Substitutions in a minibinder against a peptidoglycan recognition family protein

The starting design is a helical minibinder of 93 residues: MKKLSKKDKEKMEIVLDYYREMRKGLKDAESPEENEEYAEKVEKEFKKPAEEGQEKLSKKYGISPADLDEFLTAFLNGDDEKILEFLDKFFPD

It sits against a peptidoglycan recognition protein family domain-containing protein from Bacteroidales: MIVIHCSATREDRRYALSQLDRDHRARGFHGIGYHFYITMEGRIYLTRSMDVAGAHARGYNYRSLGICYEGGLDPMGRPKDTRTRAQRESLKRLVDRLHYLHGKVRVVGHRELNPYKACPCFDVRAEFATL

This is the structural model for those sequences.
């Protein structure tokens, strides 16, 4: 299973990989809990080895890959689909390449696993249903 | 991938098979969470194949862990030129 997240950060500021790493270590993780991070420019970074269980979805970490895109909040801190055009393209490509590599696994948003969250602030199932 | 010749695709598949071996459990993400024993088993199942696969690639092709990270980054970002550079470096004709 692939689980899509947002960083829950405002679209009018940046959330660097080093800051994400510090924040996750402060929570007690041994590094970034997502396997992949997509910056606002659409660059995909490898943030956790695929041979290591993630720390991104309680109850699902052992059989999932976590993808996080930078953003998810408007400038007022309200949930919004803040994905840039480059992030939308990169997310589709990343999912396609992971499916090519591992087969057609399910793609879900974090809020489908935790209904109390707005993350990833868009309808993942509707967008990836044709996969 | 669209610019890759048949021969280049075959070389790329050798590297991609490493990642397939290390992550065999991803095929069905609906697998139920079991007990603590399952969590330990999953960790061992991933780590040993990854170590064996890395050792095989290093011995046969001289591919390091850093080389694999660069390759995977290029593959996932769709950077065909970097993919080809990697293949030319480690699989010369």
């Amino acid at each position: 299973m692939i689980v899509i997240h947002c960083s829950a950060t405002r679209e009018d500021r940046r959330y660097a990989l080093s800051q994400l790493d510090r924040d996750h270590r402060a929570r007690g993780f041994h590094g970034i809990g997502y396997h992949f991070y997509i910056t606002m420019e659409g660059r995909i970074y490898l943030t956790r080895s695929m041979d290591v269980a993630g720390a991104h979805a309680r109850g699902y970490n052992y059989r999932s890959l976590g993808i996080c895109y930078e953003g998810g909040l408007d400038p007022m801190g309200r949930p919004k689909d803040t994905r840039t055009r480059a992030q939308r393209e990169s997310l589709k490509r990343l999912v396609d390449r992971l499916h090519y590599l591992h087969g057609k696994v399910r793609v879900v948003g974090h809020r489908e696993l935790n209904p109390y969250k707005a993350c990833p602030c868009f309808d993942v199932r509707a967008e990836f249903a044709t996969l | 991938m669209k610019k890759l010749s048949k021969k280049d695709k075959e070389k790329m598949e050798i590297v991609l098979d490493y990642y397939r071996e290390m992550r065999k459990g991803l095929k069905d993400a609906e697998s139920p969470e079991e007990n603590e024993e399952y969590a330990e088993k999953v960790e061992k199942e991933f780590k040993k194949p990854a170590e064996e696969g890395q050792e095989k690639l290093s011995k046969k092709y001289g591919i390091s862990p850093a080389d694999l990270d660069e390759f995977l980054t290029a593959f996932l970002n769709g950077d065909d030129e970097k993919i080809l550079e990697f293949l030319d470096k480690f699989f010369p004709d």

Residues belong to the binder unless marked as the target's. Helix 1 lies along target M50, Y100 and L101, and the following loop brings R23 and L26 to target S64 and H102. Helix 2 meets target Y62 and R63, while helix 3 covers target F36, L46, L94 and R97. All structures and outcomes here are computed predictions, untested by experiment.

What follows from L to F at position 26, T to L at 73, L to M at 76 and N to E at 77?

Result: The set is predicted to be tolerated, and the starting design remains the running best. F26 adds a backbone hydrogen bond with target M1, and L73 and M76 extend helix 3's hydrophobic contacts. E77 loses asparagine's hydrogen bond to the target I44 backbone, perhaps offsetting those gains.

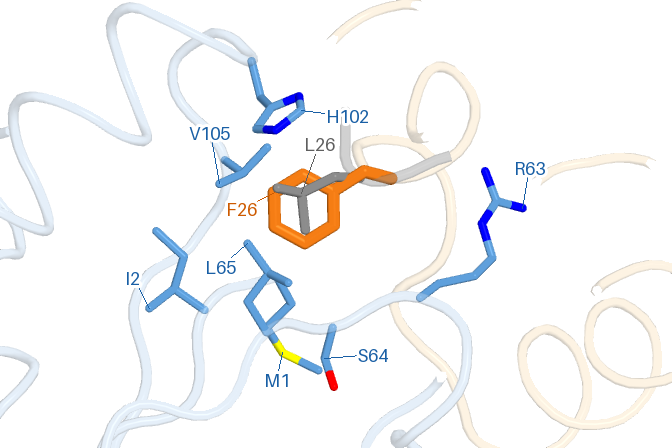
L (gray) to F (orange) at position 26, with target M1, S64, L65 and H102 in blue. The close-ups each come from a single predicted structure, whose polar contacts are dashed; the text counts only contacts that most of the models share.

How does a variant fare with Y to F at position 19, E to G at 30, T to V at 73 and D to K at 88?

Result: It scores below the running best. On helix 1, F19 keeps target L101 but leaves target M50, and loop residue 30 loses its salt bridge to target R106. Either loss could matter, whereas positions 73 and 88 have little or no contact.

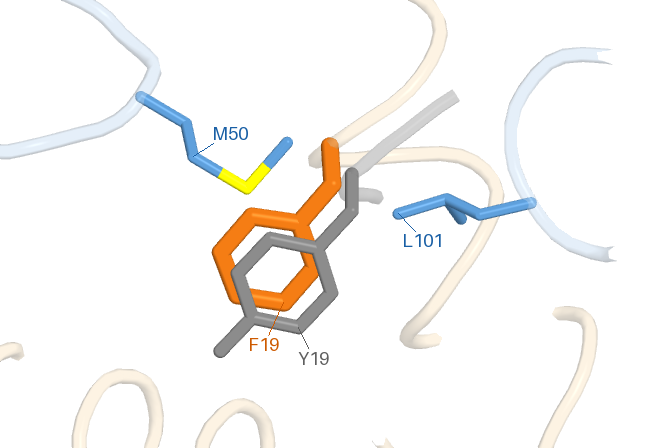
Y to F at position 19, beside target M50 and L101.

What about Y to F at position 19, R to S at 23, E to N at 30 and F to L at 75?

Result: Computed binding goes down. S23 hydrogen bonds to target H102 but seems too short to reach the backbone of target M50 and S64. L75 only grazes target R97, and the salt bridge to target R106 disappears again, so no single cause is isolated.

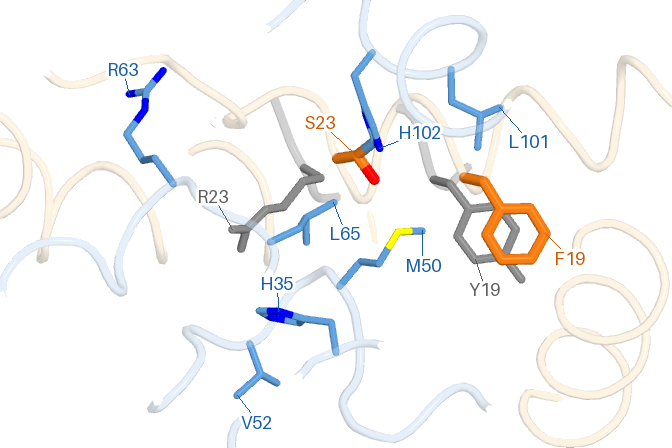
R to S at position 23 and Y to F at 19, near target M50, L101 and H102.

What does F to M at position 75 do alone?

Result: It is predicted to be very damaging. On helix 3, F75 rests against target R97 and hydrogen bonds to it through its own backbone, while methionine hardly makes contact. A flat ring probably supports the arginine better than a flexible chain does.

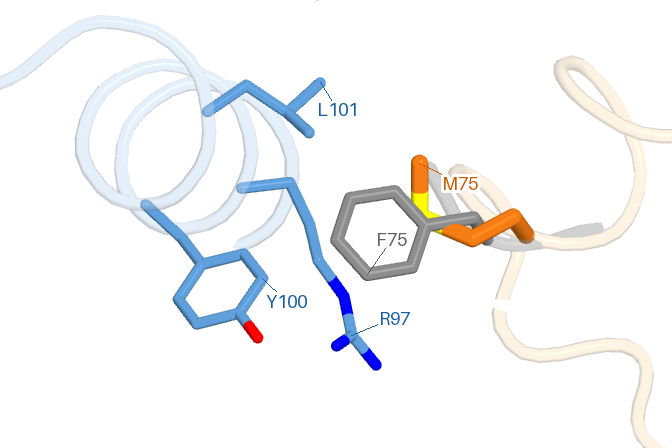
F to M at position 75, with target R97, Y100 and L101.

How does R to K at position 23 compare?

Result: The substitution is predicted to impair binding. Lysine gains a salt bridge with target D51 but loses the hydrogen bonds to the backbone of target M50 and S64. This loop position apparently needs arginine's spread of donors as well as its charge.

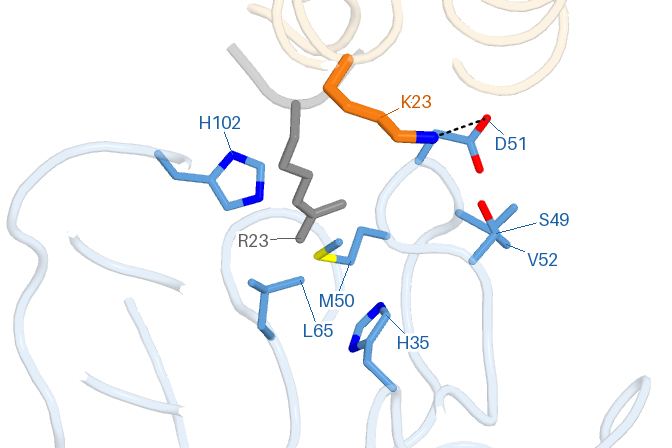
R to K at position 23, among target M50, D51 and H102.

What happens with Y to L at position 38?

Result: Computed binding is about level, and the running best stands. This helix 2 residue loses its contact with target R63, suggesting that the ring contributes little.

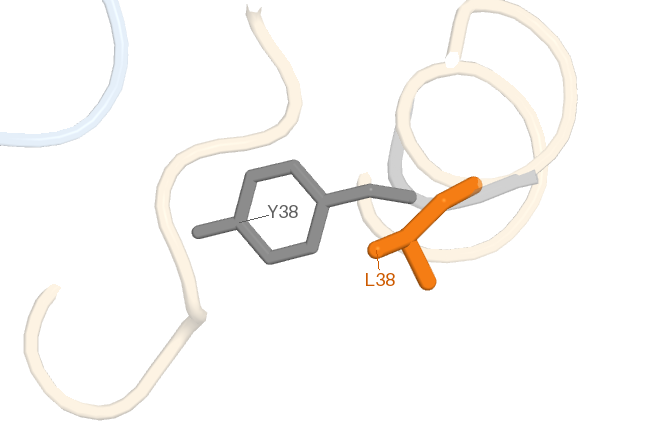
Y to L at position 38, with the old binder laid onto the new pose and no target residue close enough to draw.

What comes of L to N at position 26, D to E at 28, S to G at 31 and L to N at 72?

Result: The variant scores far below the running best. It cannot be placed reliably on the target, so its contacts are unknown. Polar asparagines plausibly suit neither L26's site by target L65 and V105 nor L72's by target L46 and M50.

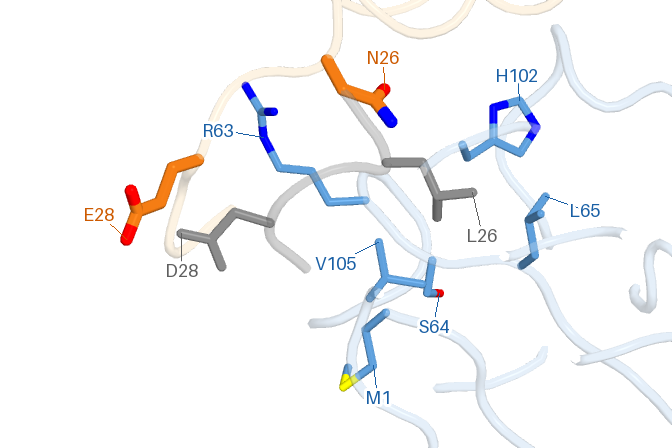
L to N at position 26 and D to E at 28, laid onto the earlier pose near target R63, L65 and V105.

What is the effect of A to G at position 39?

Result: It is predicted to be advantageous and becomes the running best. Without its methyl group, this helix 2 residue only brushes target Y62, while R23 and N35 gain hydrogen bonds to that tyrosine's backbone. Removing bulk may let the target loop settle closer.

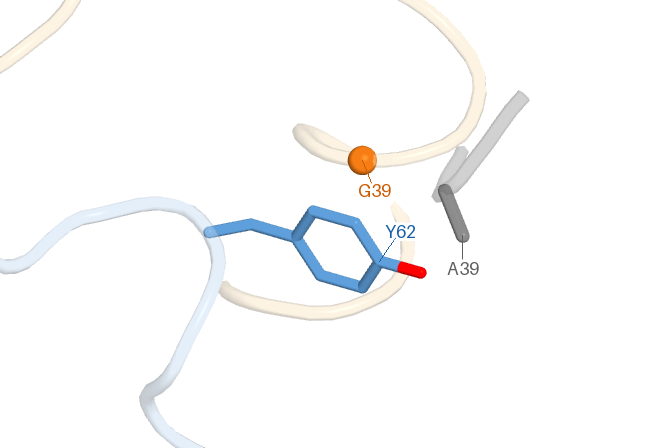
A to G at position 39, next to target Y62.

With G39 in place, what follows from Y to Q at position 38, E to Q at 43, F to M at 46 and L to V at 76?

Result: Computed binding goes up, and all four are carried forward. Q38 hydrogen bonds to target R63. Positions 43 and 46, previously without steady contact, reach target D51 and A53, Q43 bonding to their backbone and M46 lying against them. Shedding a negative charge near that aspartate may help. V76 keeps target F36 and L94 and adds target I44, though individual contributions cannot be separated.

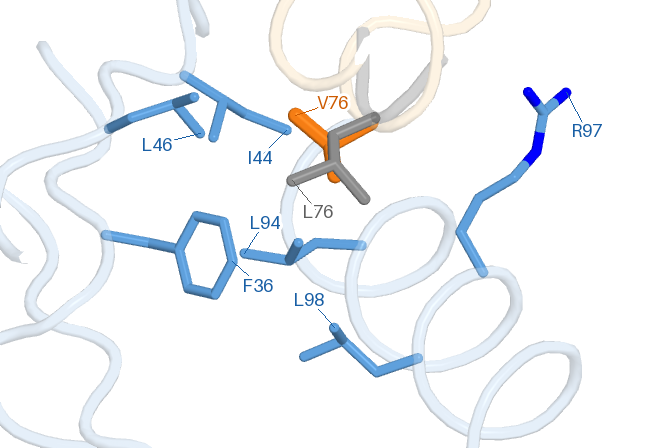
L to V at position 76, facing target F36, I44 and L94.

How do G to H at position 25, E to A at 30 and N to Q at 35 fare?

Result: Together they are predicted to improve binding, giving a new running best. Loop positions 25 and 30 now touch target R63, and residue 35 moves its hydrogen bond from the backbone of target G59 to that of target R63. D28 adds a salt bridge to the same arginine, so enclosing it probably explains the gain.

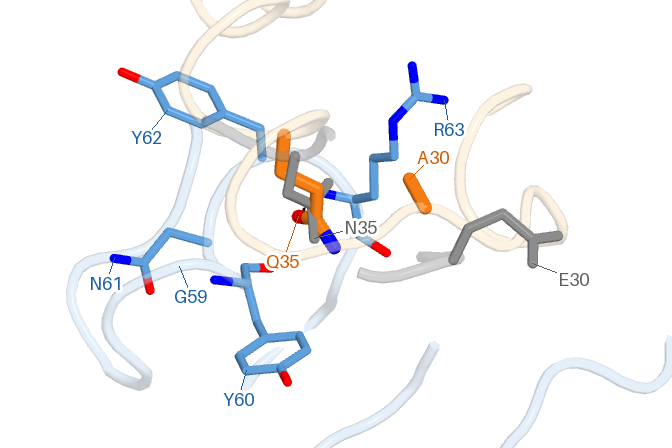
N to Q at position 35 and E to A at 30, along target G59, Y60 and R63.

What about H to A at position 25, M to L at 46, V to A at 76 and N to S at 77?

Result: Computed binding falls steeply. A25 leaves target R63, L46 leaves target D51 and A53, and A76 retains only target F36. S77 loses the hydrogen bond to target I44. The cost may be spread across these sites.

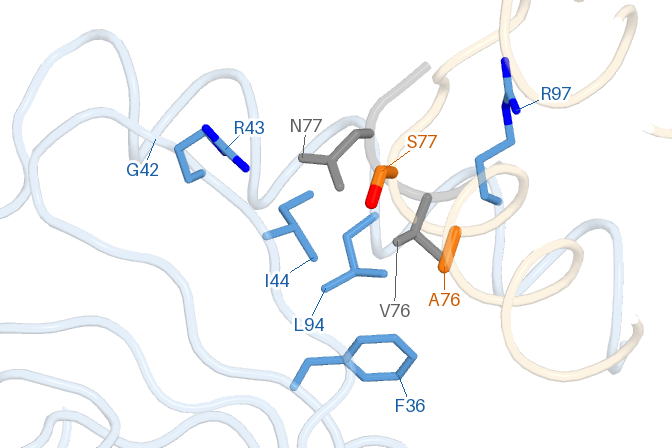
V to A at position 76 and N to S at 77, with target F36, I44 and L94.

What does K to P at position 27 do?

Result: It is predicted to be strongly damaging. This loop residue trades contact with target V105 for a backbone hydrogen bond to target R63, while R23 loses its bonds to target H35 and V52. Proline's rigid backbone may reshape the loop.

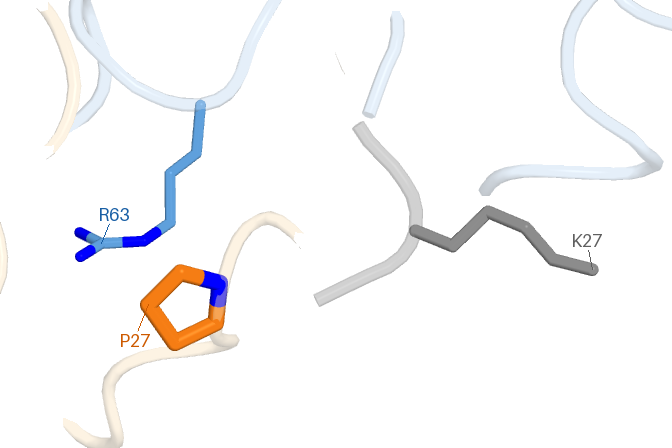
K to P at position 27 near target R63, with the old binder laid onto the new pose.

And K to S at position 27?

Result: Serine is predicted to be tolerated, though it is not carried forward. It also gives up target V105, which suggests that proline's penalty comes from backbone geometry more than from losing lysine.

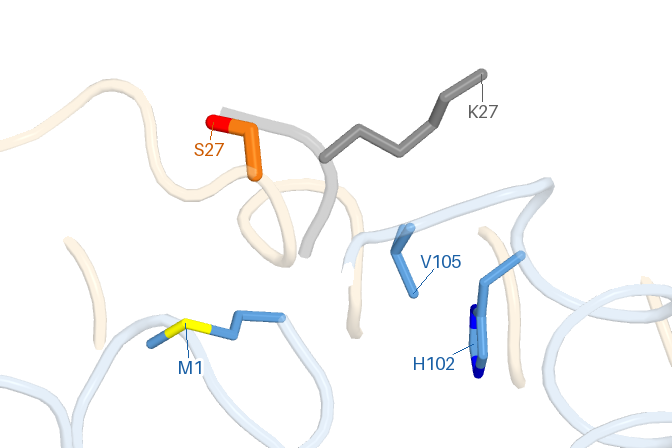
K to S at position 27, with target M1, H102 and V105.

What happens with E to Q at position 13, L to I at 26, K to R at 47 and G to S at 78?

Result: This variant scores far below the running best. I26 loses leucine's contacts with target S64 and L65 and its backbone bond with target M1, possibly because branching near the backbone fits poorly. R47 also loses the salt bridge to target D51. Q13 still hydrogen bonds to target Y100, and S78 gains a bond to target R97.

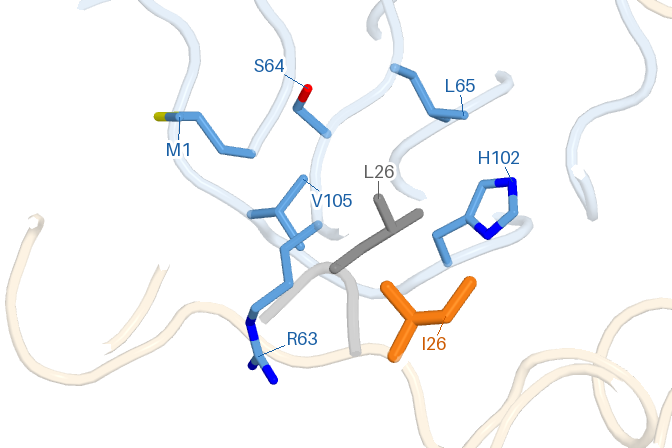
L to I at position 26, near target M1, S64, L65 and H102.

How does M to W at position 1 compare?

Result: Tryptophan is predicted to impair binding. At the binder's N terminus it keeps methionine's contact with target Y100 and adds target R97, so the contacts do not explain the decline.

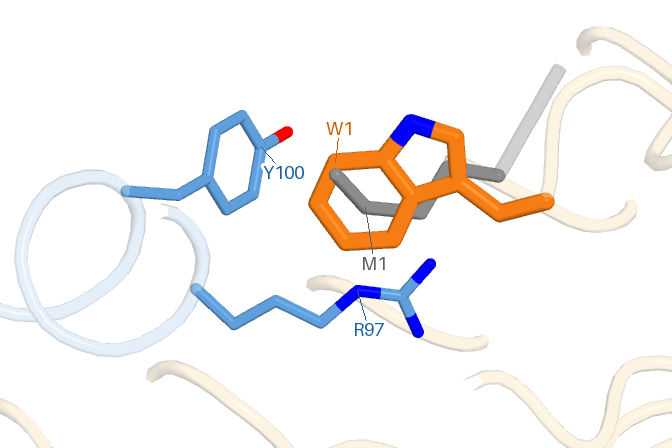
M to W at position 1, beside target R97 and Y100.

What comes of Q to E at position 35, Q to Y at 38, G to L at 39 and D to N at 69?

Result: Computed binding drops sharply. E35, Y38 and L39 all lean on target Y62, and both glutamines' hydrogen bonds to target R63 vanish. Bulk at 39 may hold that loop away, consistent with glycine's earlier gain. Position 69 stays peripheral.

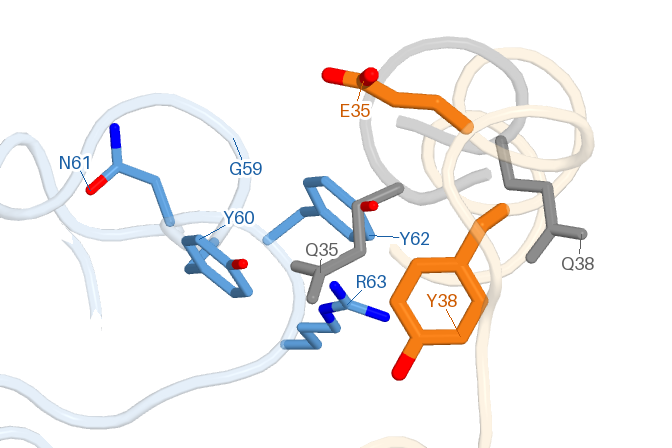
Q to E at position 35 and Q to Y at 38, with target G59, Y62 and R63.

What follows from L to T at position 26, P to E at 32, L to I at 72 and I to E at 83?

Result: The combination is predicted to be severely damaging. T26 leaves the site by target L65 and H102, E32 loses target Y60, and H25, D28 and A30 lose interactions with target R63. I72 keeps leucine's contacts and E83 gains a salt bridge to target R97, so a displaced binder loop is the likelier cause.

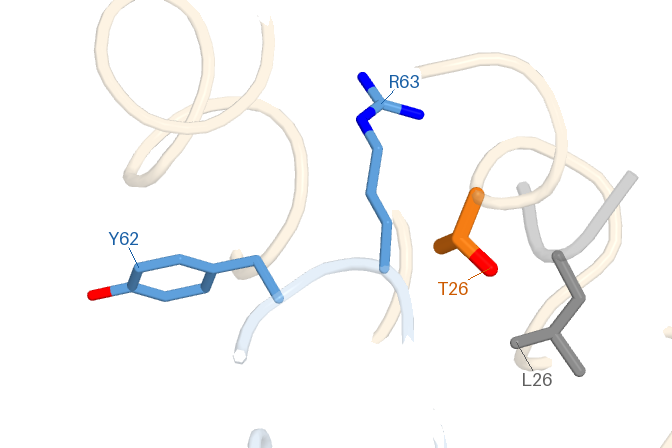
L to T at position 26 near target Y62 and R63, with the old binder laid onto the new pose.

The best design overall is: MKKLSKKDKEKMEIVLDYYREMRKHLKDAASPEEQEEQGEKVQKEMKKPAEEGQEKLSKKYGISPADLDEFLTAFVNGDDEKILEFLDKFFPD

It carries H25, A30, Q35, Q38, G39, Q43, M46 and V76, scores far above the start, and has a confidently predicted interface.

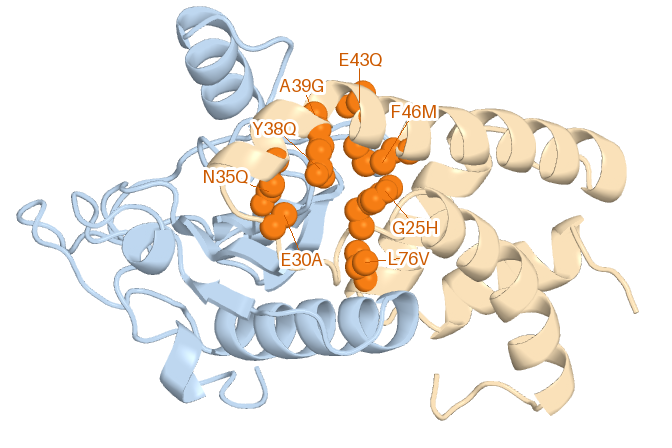
The whole final complex, with the target pale blue, the binder pale orange and side chains that differ from the start as orange spheres.

Against this target, the predictions favor arginine at 23 to bond with the target's backbone, an aromatic ring at 75 against target R97, and glycine at 39 beside target Y62. Single substitutions support each of these.

Less directly, grouped substitutions favor leucine or phenylalanine at 26, a hydrophobic residue larger than alanine at 76, and glutamines at 35, 38 and 43 to hydrogen bond with the target's loops. They also favor H25, D28 and A30 around target R63, and M46 and K47 by target D51, with helix 1 still covering target Y100 and L101. The predictions argue against proline at 27 and tryptophan at 1, and more tentatively against polar or beta-branched residues at 26 and a bulky one at 39.